The starting design is a 93-residue minibinder that rests two of its helices against its target, a cysteine methyltransferase from the Terrabacteria group (possibly just one domain of it).

Target sequence: MRNTPDFEEAVLEVLDGLPEGEVISYGELAAAAGYRGAARAVGNLLRATVRPAPWWRVIRADGRLAAPDSGRQAKKLREEGVAVEGDRVVLR

Starting binder: SDDEANAAIVREEIAKALEITLQGDFRAMLDYANEIVEKVMAVGGGMRRAAIREFSEAKNNKELKEELKAKSPRLERMLRIAYSGIIRLLENQ

This is the structural model for those sequences.
Amino acid sequence: MRNTPDFEEAVLEVLDGLPEGEVISYGELAAAAGYRGAARAVGNLLRATVRPAPWWRVIRADGRLAAPDSGRQAKKLREEGVAVEGDRVVLR
Amino acid sequence: SDDEANAAIVREEIAKALEITLQGDFRAMLDYANEIVEKVMAVGGGMRRAAIREFSEAKNNKELKEELKAKSPRLERMLRIAYSGIIRLLENQ
């Protein structure tokens, strides 16, 4: 039997394993957590979760940052040495 | 038997997963985990069952876990995340 806490725990465990200065897309994170095709559910989870997580390391597949908090996300990514131009992650 | 042959094939994939993990490249390990699942599901049937069993046994191998953790807690965590992800993907198919 599978329940909703398993999804949250799996996603946050993968995300916590991601090194500082690296990024992952919603779809990649979903697949790595064991839930292919659940990119939207990952986005909803990260928006709703009260558990601390490095949410700013999660980006869209095309490299764009998540609205509406893209400015705050860009700041956090830059603090980790990730190059951000406008609303998009670029080479460091 | 078919069960033993399937298990042997999966154990070869587990050895590769460990080799990739020891390289320390988290993204490479995630890519390989997806590749393993695709291969297993392409065969289907008993291969899926063998893979769930073999990866679960590998994940719960206390000696390997303690050895890897002593060397690098980060690498131990990478391996655990990868094995858990593979098992879940196979179970959710």

None of these binders has been made or tested; all structures and binding effects are predictions.

On binder helix 2, Phe26 lies against target Gly17 and Leu18, Arg27 pairs with target Glu28, Leu30 touches target Ala32, and Asn34 hydrogen-bonds to target Arg36. On binder helix 5, Arg80 and Ile81 meet the target helix bearing Glu13 and Val14, while Arg88, Leu89 and Asn92 meet the target's Gly34–Arg36 loop.

Each step mutates the reference, meaning the best design so far, and is compared with it. Residues are the binder's unless marked as the target's.

## Step 1: F26M

True or false: F26M is predicted to favor binding. False; it disfavors it.

Methionine keeps the contact with target Gly17 but trades target Leu18 for neighboring Pro19. A flexible chain may cover this patch less well than a flat ring. Phe26 stays.

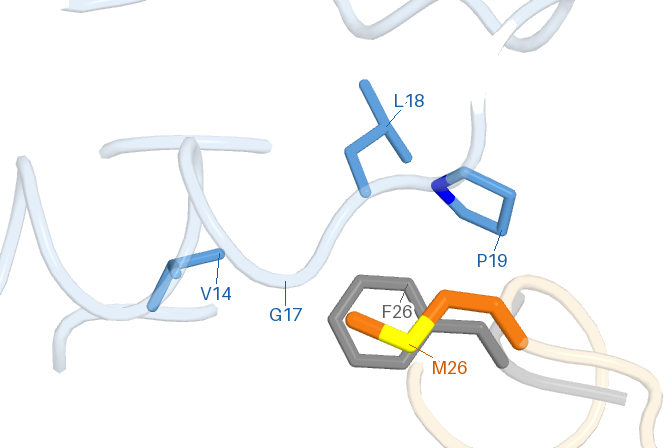
F26M, with the old side chain in gray, the new in orange, and target Val14, Gly17, Leu18 and Pro19 in blue. Here and below, any dashes link polar atoms that lie close in one sampled model; the discussion ignores those that don't recur across predictions.

## Step 2: L89F

True or false: L89F would boost the computed affinity. True, it goes up, and this variant becomes the reference.

Like leucine, phenylalanine lies against target Gly34 and Arg36, and its broader face may fit that loop better. The gain comes even though Arg88 and Asn92 lose their contacts with target Gly34.

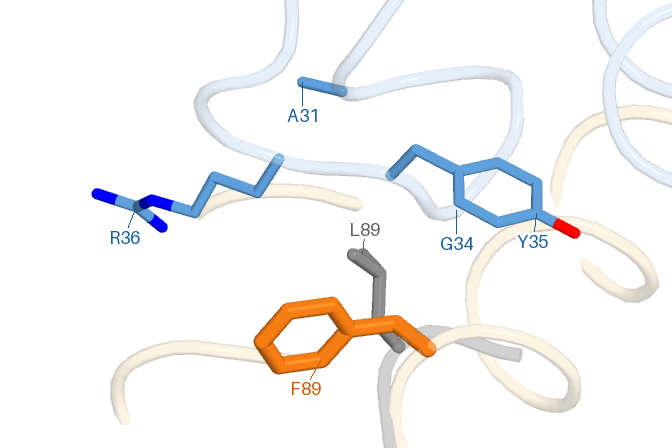
L89F beside target Ala31, Gly34, Tyr35 and Arg36.

## Step 3: R80Q, I81F

Do R80Q and I81F weaken or strengthen the modelled association? They weaken it and are dropped.

Gln80 gives up the salt bridge to target Glu13. Phe81 reaches beyond target Val14 to target Gly17, Leu18 and Ile24, but the binder shifts and Leu30 leaves target Ala32. Either lost charge or added bulk could be responsible.

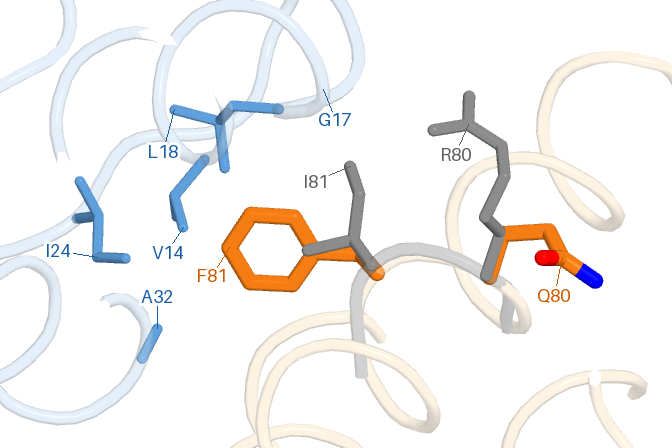
I81F and R80Q near target Val14, Gly17, Leu18 and Ile24, with the old binder laid onto the new pose.

## Step 4: F26Q, R27Y

Briefly: F26Q with R27Y, and predicted binding? Greatly impaired, so the reference stands.

The variant has no reliable placement on the target. It lacks the ring that covers target Gly17 and Leu18, and the arginine that binds target Glu28 and the target Val23 backbone. Both losses plausibly matter.

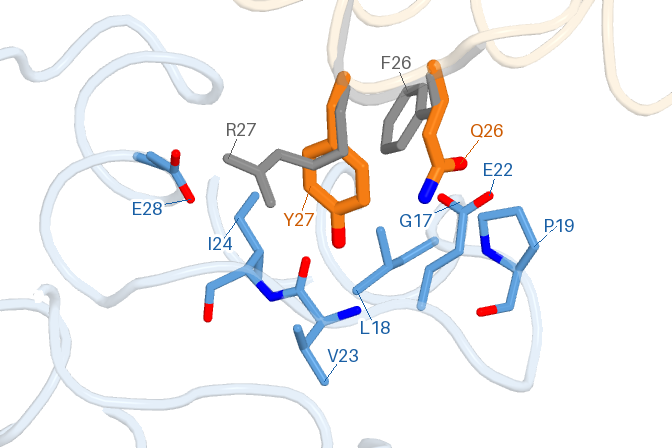
F26Q and R27Y, overlaid on the earlier pose, near target Gly17, Leu18, Val23 and Glu28.

## Step 5: F26Y, L30V

Are F26Y and L30V a help, a hindrance, or neither? A predicted hindrance, and they are left behind.

Tyr26 keeps the ring's contacts, adds target Pro19 and hydrogen-bonds to the backbone of target Val14. Val30 still touches target Ala32. These contacts do not explain the decline.

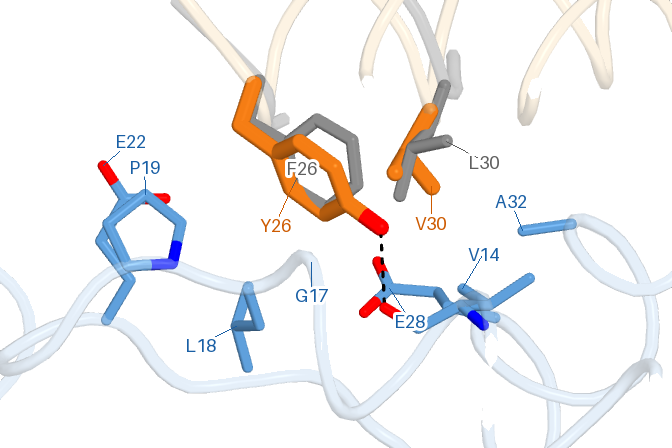
F26Y and L30V with target Val14, Gly17, Leu18, Pro19 and Ala32.

## Step 6: D25R, P73N

How do D25R and P73N change binding? They are predicted to boost it, and both enter the reference.

Neither loop position 25 nor position 73 in helix 5 has a lasting target contact, before or after. Any effect is presumably indirect, perhaps through charge or backbone flexibility.

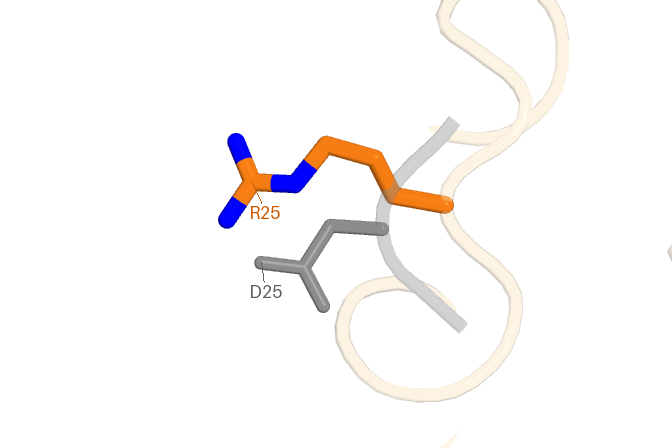
D25R, with no target residue close enough to draw.

## Step 7: D31N, N34W, I81K, F89N

True or false: D31N, N34W, I81K and F89N together would favor binding. False; they are predicted to disfavor it strongly, and none is kept.

No dependable pose emerges. Neutralizing Asp31 on helix 2 might ease repulsion from target Glu28. However, Trp34 replaces a hydrogen-bond partner of target Arg36, and Lys81 and Asn89 put polar groups where hydrophobic ones pack.

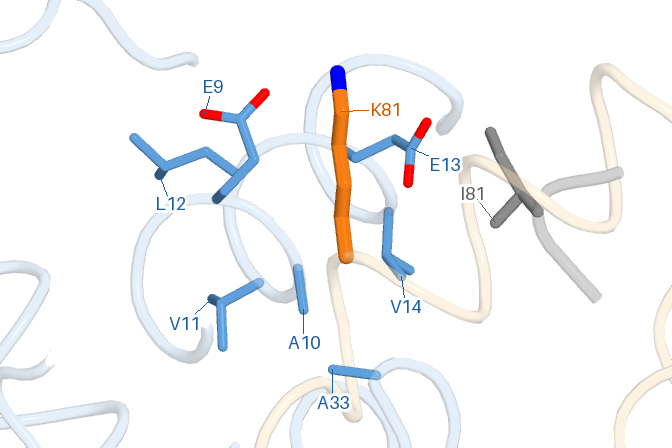
I81K, overlaid on the earlier pose, near target Ala10, Glu13 and Val14.

## Step 8: N34T, R74I

True or false: N34T with R74I would raise the expected affinity. False; it falls sharply, and the reference holds.

Beforehand, Asn34 hydrogen-bonds to target Arg36, while Arg74 on helix 5 only grazes target Pro19. Branched threonine may suit helix 2 poorly, but the variant's placement is uncertain and neither mutation is isolated.

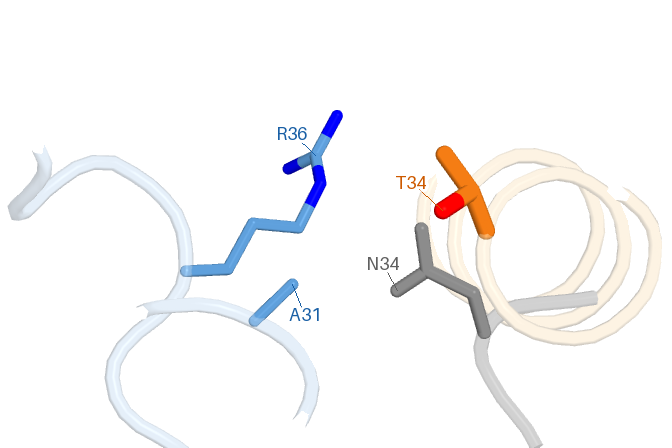
N34T beside target Ala31 and Arg36.

## Step 9: E38D

Does E38D weaken or strengthen the predicted association? It weakens it greatly and is not adopted here.

Glu38, on helix 2, lies along target Arg36 and forms a salt bridge with it. Aspartate keeps the charge but is one carbon shorter. With no trustworthy pose, the cause is unclear.

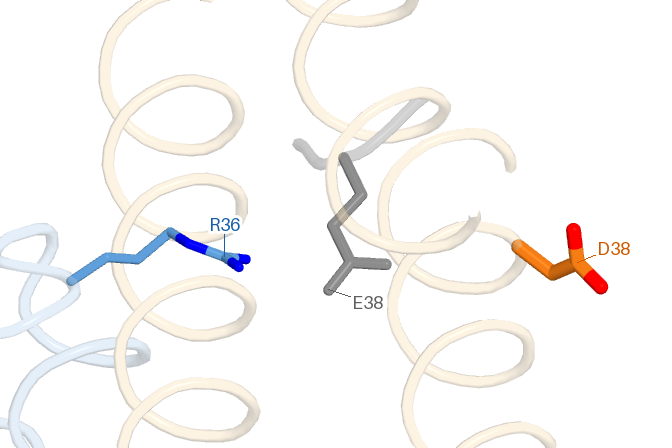
E38D, overlaid on the earlier pose, beside target Arg36.

## Step 10: T21I, E38D

Briefly: T21I with E38D, and computed binding? Improved, and both join the reference.

Asp38 keeps the salt bridge to target Arg36 without glutamate's packing, so the shorter chain can reach. Only T21I separates this variant from the previous one, yet position 21, on helix 1, has no steady target contact as either residue. It may stabilize the binder itself, but the contacts leave the reversal unexplained.

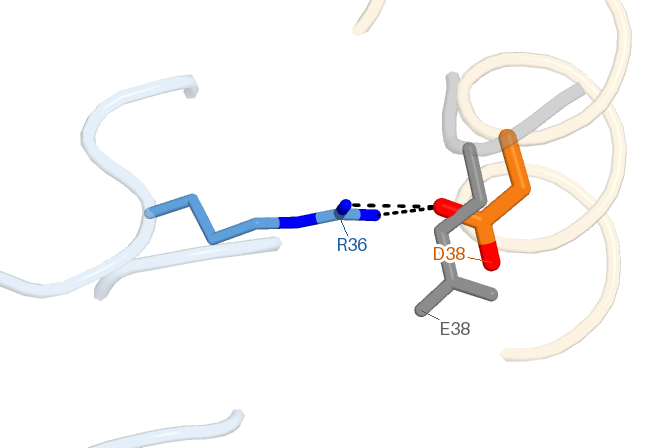
E38D beside target Arg36.

## Step 11: L30A, N34M, R80H, I81V

What is the verdict on L30A, N34M, R80H and I81V: help, hindrance, or neither? A major predicted hindrance; all are discarded.

The binder cannot be placed with confidence. Ala30 and Val81 offer less surface to target Ala32 and Val14, while Met34 and His80 probably forfeit the hydrogen bond to target Arg36 and the salt bridge to target Glu13.

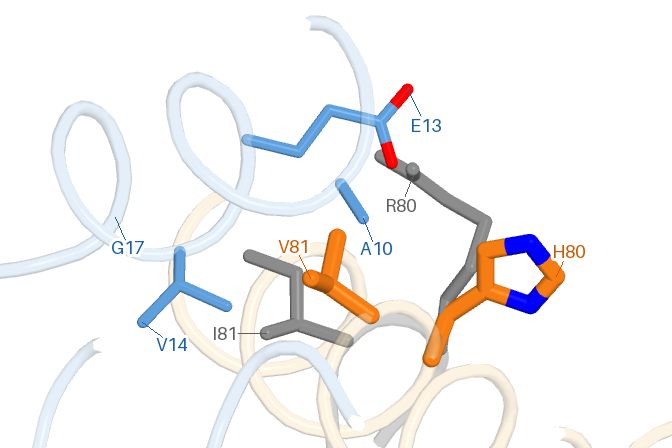
I81V and R80H with target Ala10, Glu13, Val14 and Gly17.

## Step 12: N34V, R88M

How do N34V and R88M change modelled binding? They erode it severely, so the reference stays.

Valine cannot reproduce asparagine's side-chain hydrogen bond to target Arg36. Methionine lacks the donor groups of Arg88, which bonds to the backbone of target Ala33 and leans on target Tyr35. No convincing pose remains to confirm either explanation.

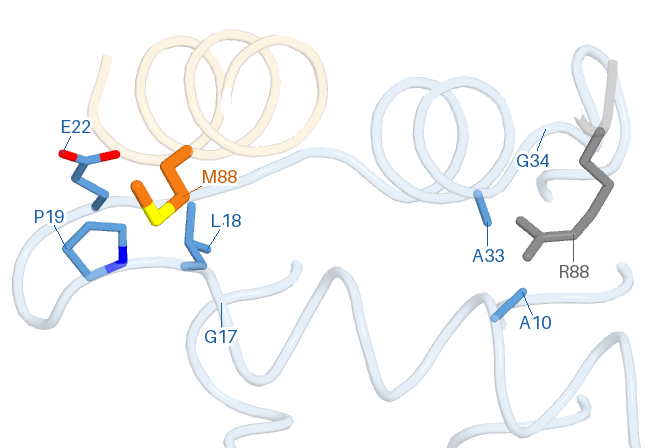
R88M, overlaid on the earlier pose, with target Ala10, Ala33 and Gly34.

## Step 13: A17L, R25D, R74Q, Y83A

True or false: A17L, R25D, R74Q and Y83A are predicted to favor binding. True, and all are carried forward, restoring Asp25.

Where Arg74 merely brushes target Pro19, Gln74 hydrogen-bonds to the backbone of target Gly17. Positions 17 (helix 1), 25 and 83 (helix 5) make no stable target contacts. At target Arg36, Val37 gains packing and Asn34 loses a hydrogen bond. Gln74 may contribute, but its effect is not isolated.

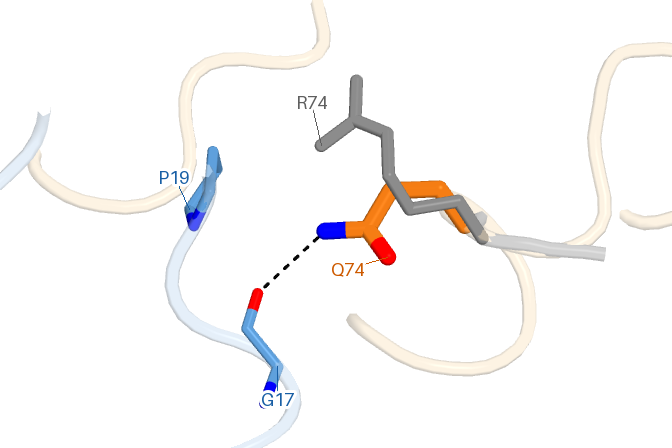
R74Q beside target Gly17 and Pro19.

## Step 14: F26R, D38Q, R80Y, F89N

True or false: F26R, D38Q, R80Y and F89N would boost affinity. False; predicted affinity drops steeply, and none is retained.

The mutations remove both packing phenylalanines and the charges that pair with target Arg36 and Glu13. Losses across both helices may be why no clear pose is found.

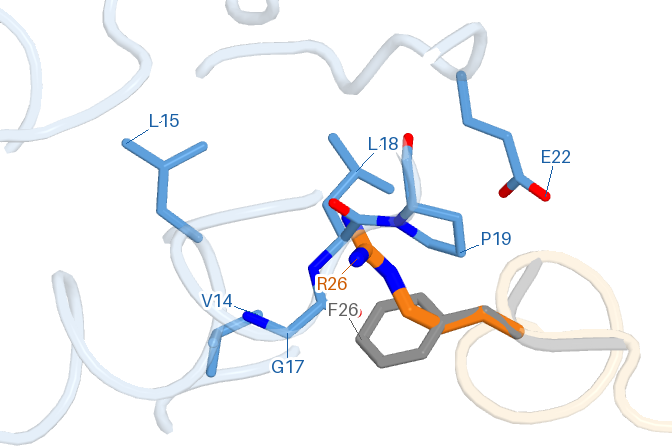
F26R, overlaid on the earlier pose, near target Gly17, Leu18 and Pro19.

## Step 15: R27Y, D38S, R77H, F89S

Do R27Y, D38S, R77H and F89S weaken or strengthen the computed association? They weaken it greatly and are set aside.

Tyr27 and Ser38 replace salt bridges to target Glu28 and Arg36 with presumably weaker hydrogen bonds. On helix 5, His77 loses arginine's bond to the backbone of target Asp16, and little Ser89 only skims target Ala31 and Gly34.

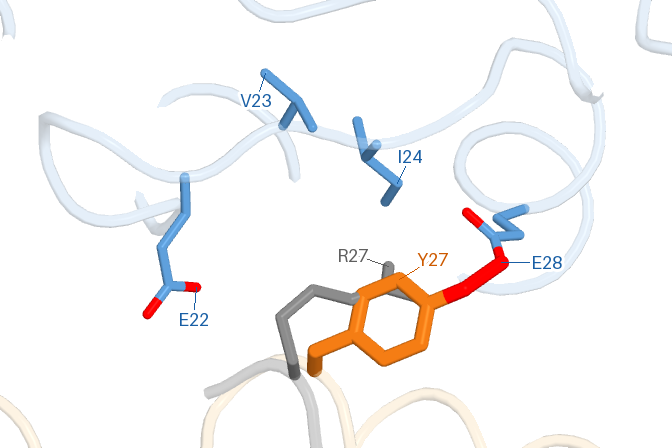
R27Y with target Glu22, Val23, Ile24 and Glu28.

## Step 16: R27V, I81R

Briefly: R27V with I81R, and expected binding? Badly impaired; the reference is unchanged.

Valine cannot form the salt bridge to target Glu28, and Arg81 puts a long, charged chain where isoleucine nestles against target Glu13 and Val14. These are only likely causes, since the pose is unresolved.

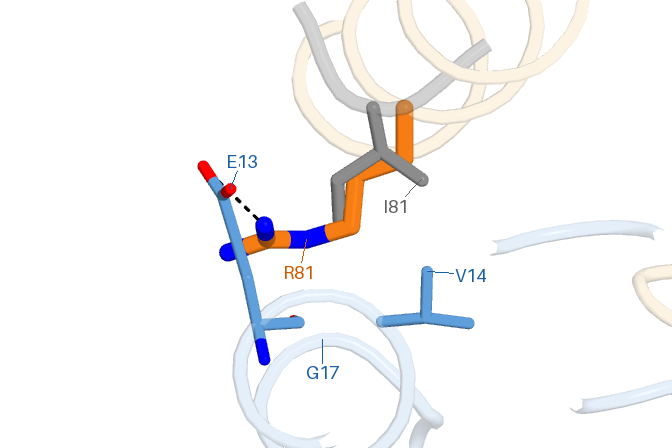
I81R beside target Glu13, Val14 and Gly17.

## Step 17: R77A

Is R77A a help, a hindrance, or neither? Neither, really: predicted binding is about the same, and the reference keeps Arg77.

Alanine loses the hydrogen bond to the backbone of target Asp16, which suggests that this bond contributes little.

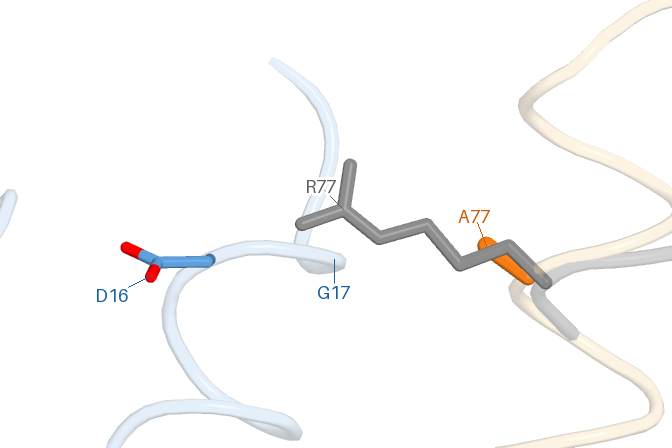
R77A beside target Asp16 and Gly17.

## Step 18: F26Y, R80L, I81V, F89R

How do F26Y, R80L, I81V and F89R change predicted binding? They erode it heavily and are not kept.

Tyr26 and Val81 preserve their packing, and Tyr26 again bonds to the backbone of target Val14. Leu80, however, loses the salt bridge to target Glu13. Arg89 brings positive charge near target Arg36, which loses its contacts with Asn34 and Val37, possibly through repulsion.

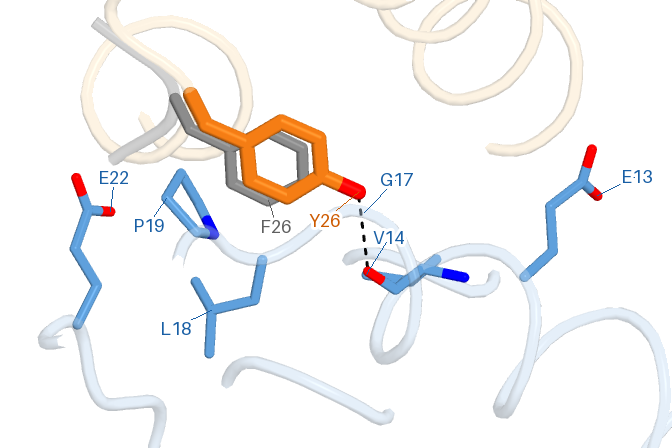
F26Y with target Val14, Gly17, Leu18 and Pro19.

## What the target wants

The best design is that of step 13, predicted to bind far better than the start. It carries A17L, T21I, E38D, P73N, R74Q, Y83A and L89F.

Final binder: SDDEANAAIVREEIAKLLEIILQGDFRAMLDYANEIVDKVMAVGGGMRRAAIREFSEAKNNKELKEELKAKSNQLERMLRIAASGIIRFLENQ

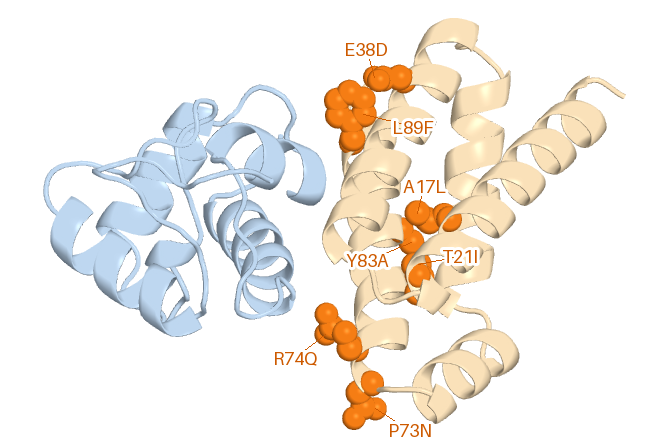
The final complex, with the target pale blue, the binder pale orange and side chains that differ from the start as orange spheres.

The predictions favor phenylalanine at position 26, over target Gly17 to Pro19, and at 89, against target Gly34 and Arg36. Single mutations support both choices. Mostly combined changes suggest keeping hydrophobic Leu30 and Ile81, along with complementary charges: Arg27 for target Glu28, Arg80 for target Glu13, and an acid at 38 for target Arg36. Aspartate is favored there only alongside Ile21.

Asn34, Gln74 and Arg88 supply hydrogen bonds in the favored design, whereas Arg77 appears dispensable. The predictions argue against small or polar replacements at the packing positions, against giving up salt bridges, and against positive charge beside target Arg36.